The target is a Paenibacillus transcriptional regulator with an XRE-family HTH domain.

Target sequence: MNATPAYLKNTLRSLRVRLGLSQKDAAKMLGISDATLRIWEEDSTKISQKKVWEIERIYYTKQDFIFFGPESAFSEILQRQAVLDKN

Starting nanobody, numbered sequentially along the chain: QVQLVESGGGLVQAGGSLRLSCAASGFTVSSYNMYWYRQAPGKEREWVAAILKLRGITRYADSVKGRFTISRDNAKNTVYLQMNSLKPEDTAVYYCNVTIKGRGGAEIDYWGQGTQVTVSA

Structure prediction before any mutation:
């Protein structure tokens, strides 16, 4: 349903790193614990909509361009899309 | 040797402005992410603003966006918080904060003593 191609999306981990933020620093700005952010970066499926809006503001990225789901699944999704685009 | 000293707090009427200063020693402010926090009586300390070492990118809590501006003066090794359109809800002790990697690799949080801001209705 999300029209944004996977190759245009970023995981929470990648968005944090491109700003030069440690997990501790990002957690400070998101108003959550380090542990919560680590959980979200491993699997971002269950983040409330209110916190998604804060993520958009802090990472300066619209949710349409954020991958929500298990981090481990993201590379598989990208590879599948790359195969389809070659055809 | 790392020290943060806040100043510039005071009593101001609603709608007024104040500029807080955070004078840093023992490290270079442009080499670290620098933060302002505040704590109102009976509330948890909350993040207010950040200025990142990455090109001085700034970020703000939603409650202060558009009213507060964080900046730094590298020559004076000082971080500022310009607070405009102040509201009684902004009444708090304001703290400057940095995290620096110490000897042995542990990250150490440094806080200033805080400066009181009181906004009267």
């Amino acid at each position: 349903m999300n029209a944004t191609p996977a190759y245009l999306k970023n995981t929470l981990r990648s968005l944090r790193v491109r700003l030069g933020l440690s997990q501790k620093d990002a957690a400070k700005m998101l108003g959550i614990s380090d542990a919560t952010l680590r959980i979200w970066e491993e699997d971002s499926t269950k983040i409330s909509q209110k916190k998604v809006w804060e993520i958009e503001r802090i990472y300066y990225t619209k949710q349409d361009f954020i991958f929500f789901g298990p981090e481990s699944a993201f590379s598989e999704i990208l590879q599948r899309q790359a195969v389809l685009d070659k055809n | 040797q790392v020290q943060l000293v806040e100043s510039g707090g005071g009593l101001v009427q609603a709608g007024g402005s104040l500029r807080l200063s955070c004078a840093a020693s023992g490290f270079t402010v442009s080499s670290y992410n620098m933060y302002w926090y505040r704590q109102a009586p009976g509330k948890e300390r909350e993040w207010v603003a950040a200025i990142l070492k990455l090109r001085g990118i700034t970020r703000y809590a939603d409650s202060v966006k558009g009213r507060f501006t964080i900046s730094r003066d590298n020559a004076k090794n000082t971080v500022y918080l310009q607070m405009n359109s102040l509201k009684p809800e902004d009444t708090a002790v304001y703290y400057c904060n940095v995290t620096i990697k110490g000897r042995g690799g542990a990250e150490i949080d440094y806080w200033g003593q805080g400066t009181q801001v009181t906004v009267s209705a």

All structures and effects on binding described here are computed predictions, not measurements.

The first mutant changes threonine 99 to serine in the binder's CDR3, and the predicted effect is positive. Thr99 hydrogen-bonds to target Lys28, whereas serine, a methyl group smaller, only grazes target Lys24 and Asp25 in this model. These contacts don't explain the gain, but Ser99 joins the baseline, the best design so far and the parent of the next mutant.

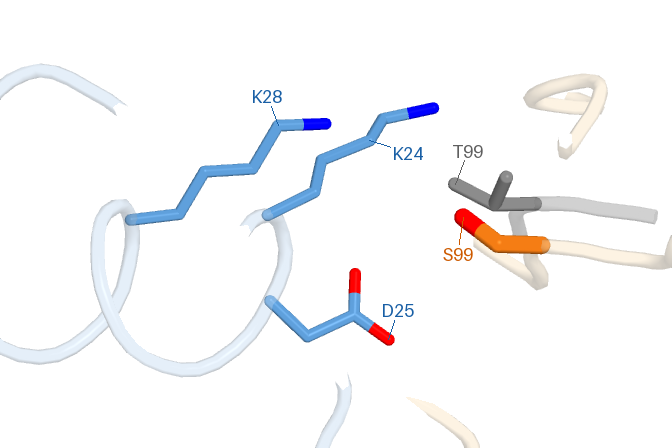
Threonine 99 (gray) to serine (orange), with target Lys24, Asp25 and Lys28 in blue. The close-ups each come from a single predicted structure, whose polar contacts are dashed; a bond that most other predictions lack is treated as absent in the text.

Changing glutamate 107 to leucine, also in CDR3, is predicted to be very harmful. Glu107 hydrogen-bonds to target Ser22, although it lies near the like-charged target Asp25. With leucine, the nanobody cannot be placed reliably on the target. A greasy side chain may be a poor match for this polar patch.

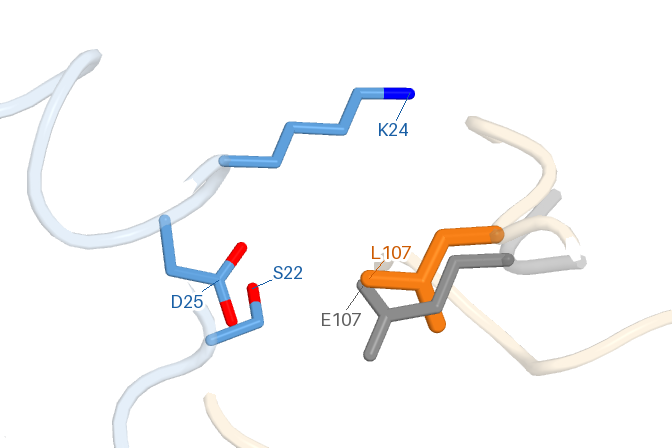
Glutamate 107 to leucine, beside target Ser22, Lys24 and Asp25.

Arginine 59 to phenylalanine in CDR2 has a strongly negative predicted effect. Arg59 lies against target Met29 and Ile58 and hydrogen-bonds to the latter's backbone. Phenylalanine could offer packing but cannot donate that bond, which may be why no convincing complex emerges.

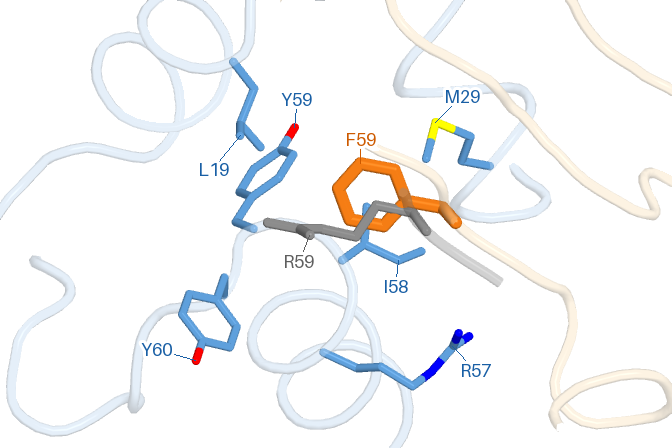
Arginine 59 to phenylalanine, with target residues including Met29, Arg57 and Ile58.

Elsewhere in CDR2, leucine 54 to phenylalanine is predicted to do considerable harm. Leu54 makes a hydrophobic contact with target Leu19, while the mutant has no dependable binding mode. Both side chains are nonpolar, so the ring's bulk or rigidity is the likelier problem.

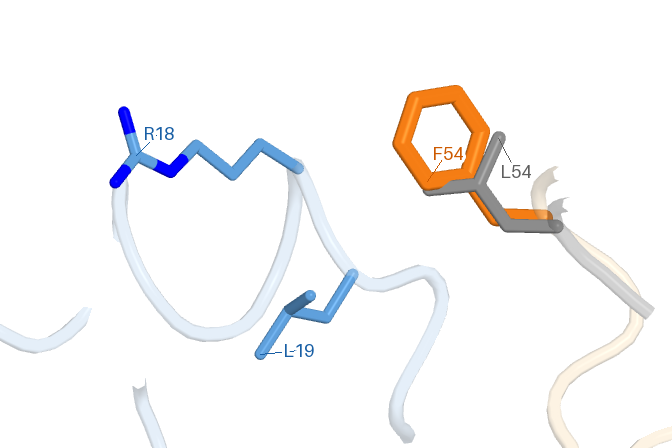
Leucine 54 to phenylalanine, near target Arg18 and Leu19.

For aspartate 109 to glutamate in CDR3, the predicted effect is negative. Asp109 forms salt bridges with both Lys24 and Lys28 of the target. Glutamate keeps only the Lys24 bridge and comes close to target Asp25, suggesting that one extra methylene carries the charge to a less favorable spot.

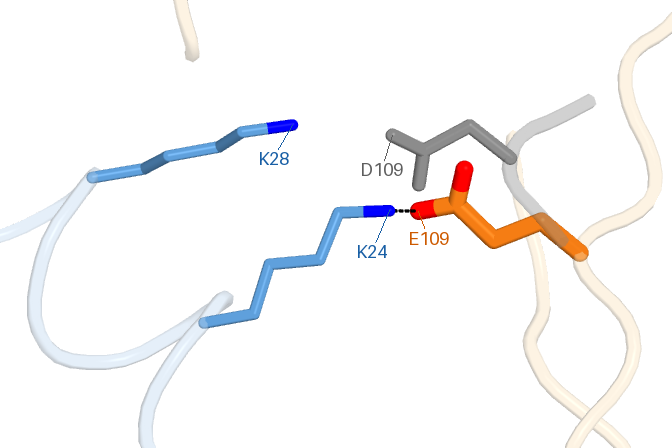
Aspartate 109 to glutamate, with target Lys24 and Lys28.

Glutamate 107 to tyrosine in CDR3 is predicted to be harmful. The like-charge pairing with target Asp25 disappears, but so does the hydrogen bond to target Ser22, and the ring merely brushes target Lys24. A large side chain seems to find little to rest on here.

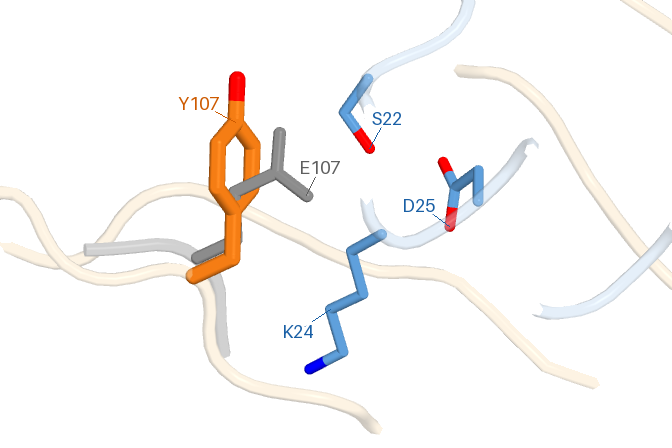
Glutamate 107 to tyrosine, alongside target Ser22, Lys24 and Asp25.

In CDR1, asparagine 33 to tyrosine has a sharply negative predicted effect. In the current baseline, Asn33 hydrogen-bonds to the backbone of target Gly20. The mutant's placement is too uncertain to read contacts from, but a ring may simply not fit where the small amide sits.

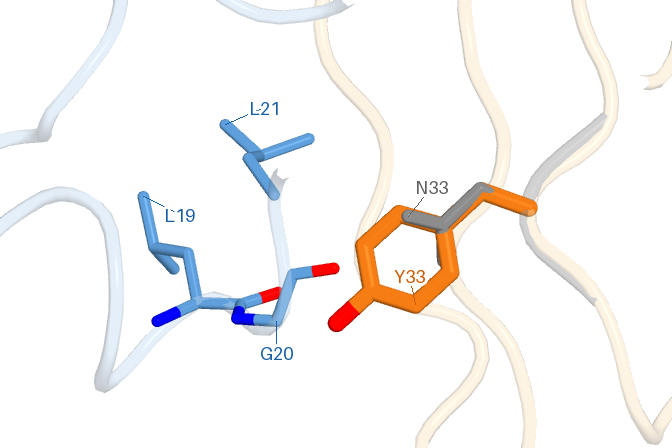
Asparagine 33 to tyrosine, overlaid on the baseline pose near target Leu19, Gly20 and Leu21.

The next mutant combines tyrosine 35 to phenylalanine in CDR1 with glycine 104 to tyrosine and isoleucine 108 to valine in CDR3, and is predicted to be helpful. Tyr35 touches and hydrogen-bonds to target Asp25. Phe35 gives up that bond and lies against target Asp25, Lys28 and Met29, where the lysine's carbon chain and the methionine plausibly suit a nonpolar ring. Binder positions 104 and 108 make no consistent target contact before or after. Phe35 is a tempting explanation, but its contribution is not isolated. All three replacements enter the baseline.

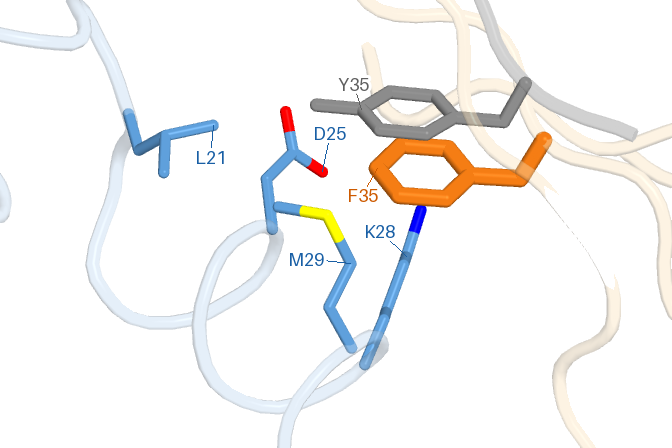
Tyrosine 35 to phenylalanine, among target Leu21, Asp25, Lys28 and Met29.

Phenylalanine 35 to glutamine in CDR1, together with leucine 54 to glutamate and isoleucine 57 to methionine in CDR2, is predicted to be very harmful. In the baseline, Phe35 covers target Asp25, Lys28 and Met29, while Leu54 and, marginally, Ile57 meet target Leu19. The mutant yields no trustworthy complex. Making two packing residues polar is a plausible cause, though the three effects cannot be separated.

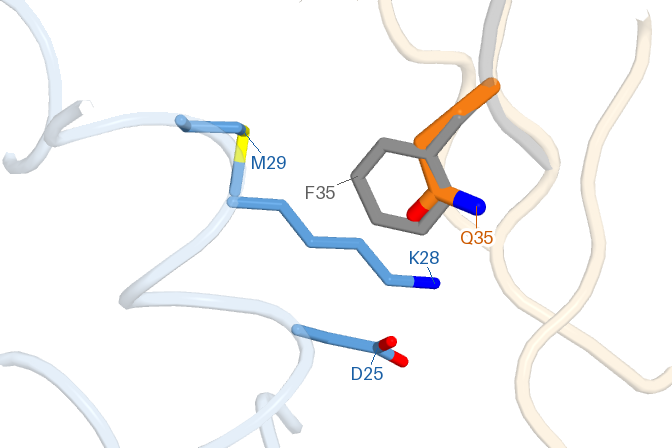
Phenylalanine 35 to glutamine, overlaid on the baseline pose by target Asp25, Lys28 and Met29.

With phenylalanine 35 to tyrosine, isoleucine 57 to methionine and glutamate 107 to serine, one in each CDR, the predicted effect is strongly negative. Tyr35 keeps the ring's packing and regains its hydrogen bond to target Asp25, and Met57 meets target Leu19 more fully than isoleucine does. Ser107 still touches target Lys24, but loses both the bond to target Ser22 and the repulsion from Asp25. Nothing here clearly accounts for so large a drop.

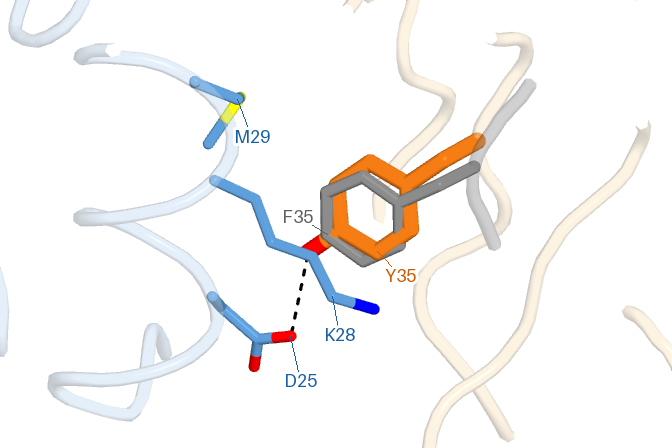
Phenylalanine 35 to tyrosine, facing target Asp25, Lys28 and Met29.

Alanine 106 to arginine in CDR3 is predicted to be helpful. Neither residue keeps up a contact with the target, so the interface offers no direct explanation, although an influence on loop shape or overall charge is possible. Arg106 is carried into the baseline.

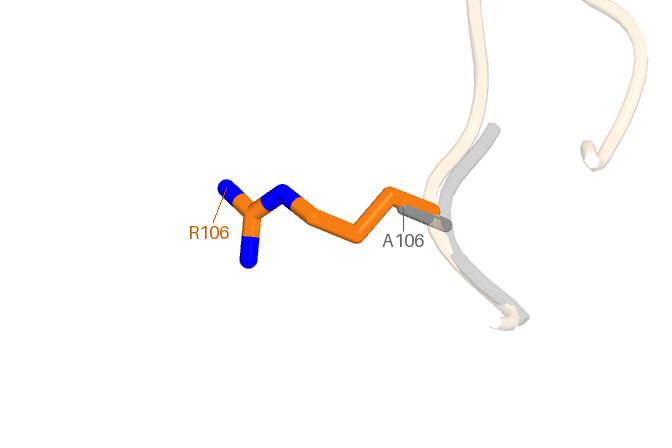
Alanine 106 to arginine, with no target residue close enough to draw.

Combining phenylalanine 35 to tyrosine, leucine 54 to isoleucine and serine 99 to threonine, again one per CDR, has a large negative predicted effect. Tyr35 adds a hydrogen bond to target Asp25, and Ile54 still meets target Leu19. Thr99 touches target Lys24 and hydrogen-bonds to target Lys28, just as Ser99 does in this baseline. Binder Glu107 even escapes its closeness to Asp25. The contacts leave the loss unexplained, a reminder that an added hydrogen bond guarantees little.

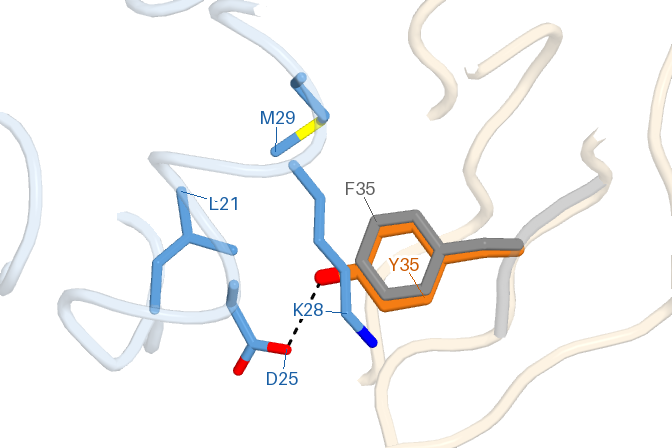
Phenylalanine 35 to tyrosine, with target Leu21, Asp25, Lys28 and Met29.

Serine 99 to glutamate in CDR3 is predicted to be highly harmful. An acid might seem a natural partner for target Lys24 and Lys28, but Glu99 loses serine's contacts with both, hydrogen-bonds to target Ser22 and ends up near target Asp25.

The rest of the interface shifts too. Binder Phe35 and Trp47 come off target Lys28, binder Asn33 trades target Asp25 for the backbone of target Gly20, and binder Leu52 picks up target Leu19. Binder Asp109 also approaches Asp25. The added length and negative charge probably unsettle the arrangement around that target acid.

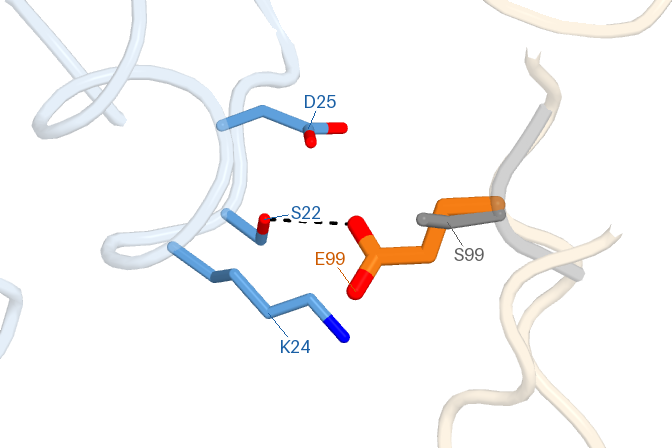
Serine 99 to glutamate, with the baseline binder overlaid on the new pose near target Ser22, Lys24 and Asp25.

For asparagine 33 to glycine in CDR1, plus leucine 52 to proline and isoleucine 57 to asparagine in CDR2, the predicted effect is severely negative. The original residues supply, respectively, a hydrogen bond to target Asp25, packing against target Leu21 and a light touch on target Leu19. No reliable binding mode remains. Glycine and proline could also disturb the loop backbones, but no single replacement can be blamed.

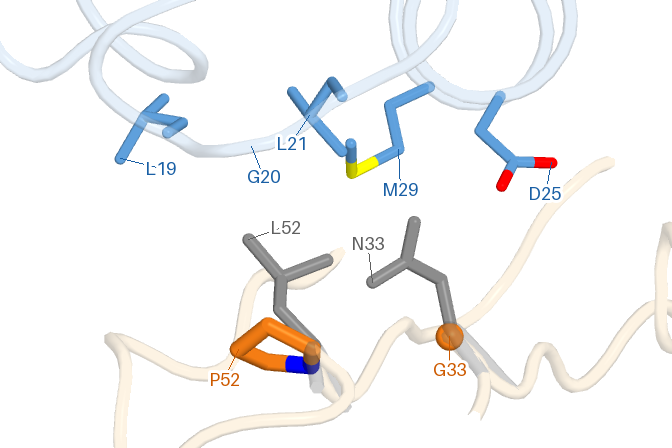
Asparagine 33 to glycine and leucine 52 to proline, overlaid on the baseline pose near target residues including Leu21 and Asp25.

Leucine 54 to methionine in CDR2 is predicted to be harmless, with no clear gain. Methionine preserves the contact with target Leu19 and also reaches target Arg18. Its flexible, unbranched chain may adapt where phenylalanine cannot. The baseline keeps leucine.

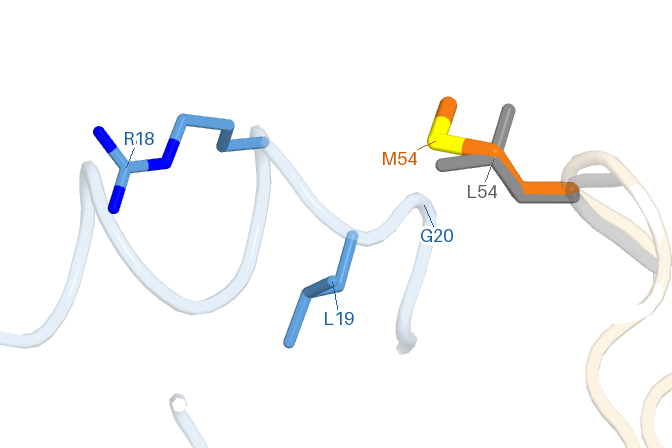
Leucine 54 to methionine, beside target Arg18, Leu19 and Gly20.

On its own, glutamate 107 to serine in CDR3 has an essentially neutral predicted effect. Contact with target Lys24 survives, and losing the bond to target Ser22 may be offset by relief from target Asp25. That bond thus looks dispensable, so leucine and tyrosine more likely suffer from their nonpolar bulk. Ser107 alone is also unlikely to explain the earlier triple mutant that contains it. Glu107 stays.

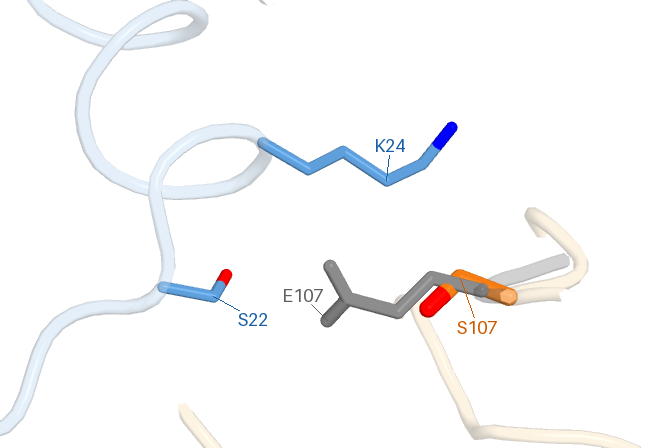
Glutamate 107 to serine, next to target Ser22 and Lys24.

Leucine 52 to valine in CDR2 is predicted to be very harmful. Leu52 rests against target Leu21, and with valine the complex can no longer be modelled with confidence. Valine is shorter and branches nearer the backbone, so it may fail to reach that partner.

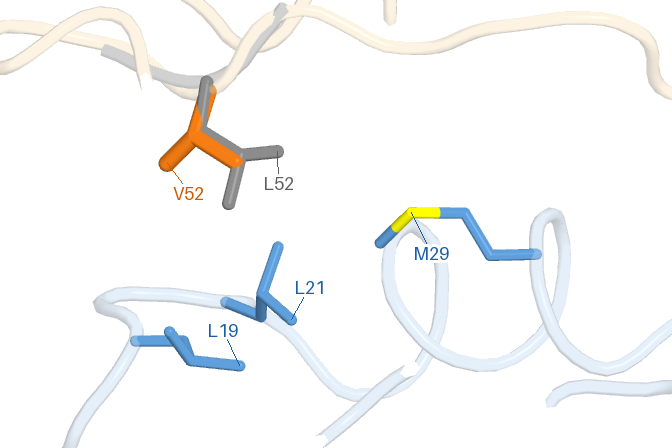
Leucine 52 to valine, overlaid on the baseline pose by target Leu19, Leu21 and Met29.

The best design overall carries tyrosine 35 to phenylalanine, threonine 99 to serine, glycine 104 to tyrosine, alanine 106 to arginine and isoleucine 108 to valine. Its predicted binding is far better than the starting nanobody's, and its interface is modelled confidently.

Final sequence: QVQLVESGGGLVQAGGSLRLSCAASGFTVSSYNMFWYRQAPGKEREWVAAILKLRGITRYADSVKGRFTISRDNAKNTVYLQMNSLKPEDTAVYYCNVSIKGRYGREVDYWGQGTQVTVSA

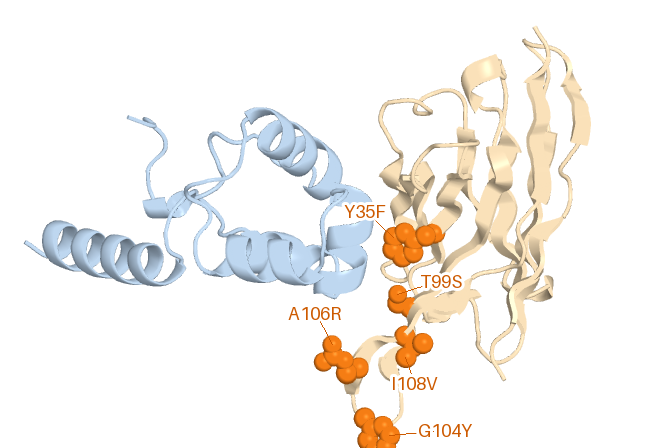
The final complex, with the target in pale blue, the binder in pale orange and side chains that differ from the start as orange spheres.

Against this target, the predictions favor compact polar side chains around its Lys24, Asp25 and Lys28. On the binder, Asp109 bridges both lysines, Asn97 and Ser99 hydrogen-bond to Lys28, and Asn33 bonds to Asp25. Binder position 107 accepts glutamate or serine. The binder's aromatic Phe35, Tyr37 and Trp47 lie against target Lys28, though the preference for phenylalanine over tyrosine at 35 rests only on combined replacements. Binder Arg106 is favored without any lasting contact.

On the target's hydrophobic surface, shape appears to matter as much as greasiness. The predictions favor binder Leu52 against target Leu21, leucine or methionine at binder position 54 against target Leu19, and binder Arg59 across target Met29 and Ile58 with its backbone hydrogen bond. Framework Tyr60 and Asp62 hold target Arg57, although they, like binder Tyr37, Trp47 and Asn97, are never varied. The binder replacements to avoid are aromatic rings at 33, 54 or 59, valine at 52, leucine or tyrosine at 107, and glutamate at 99 or 109, where it brings negative charge close to target Asp25.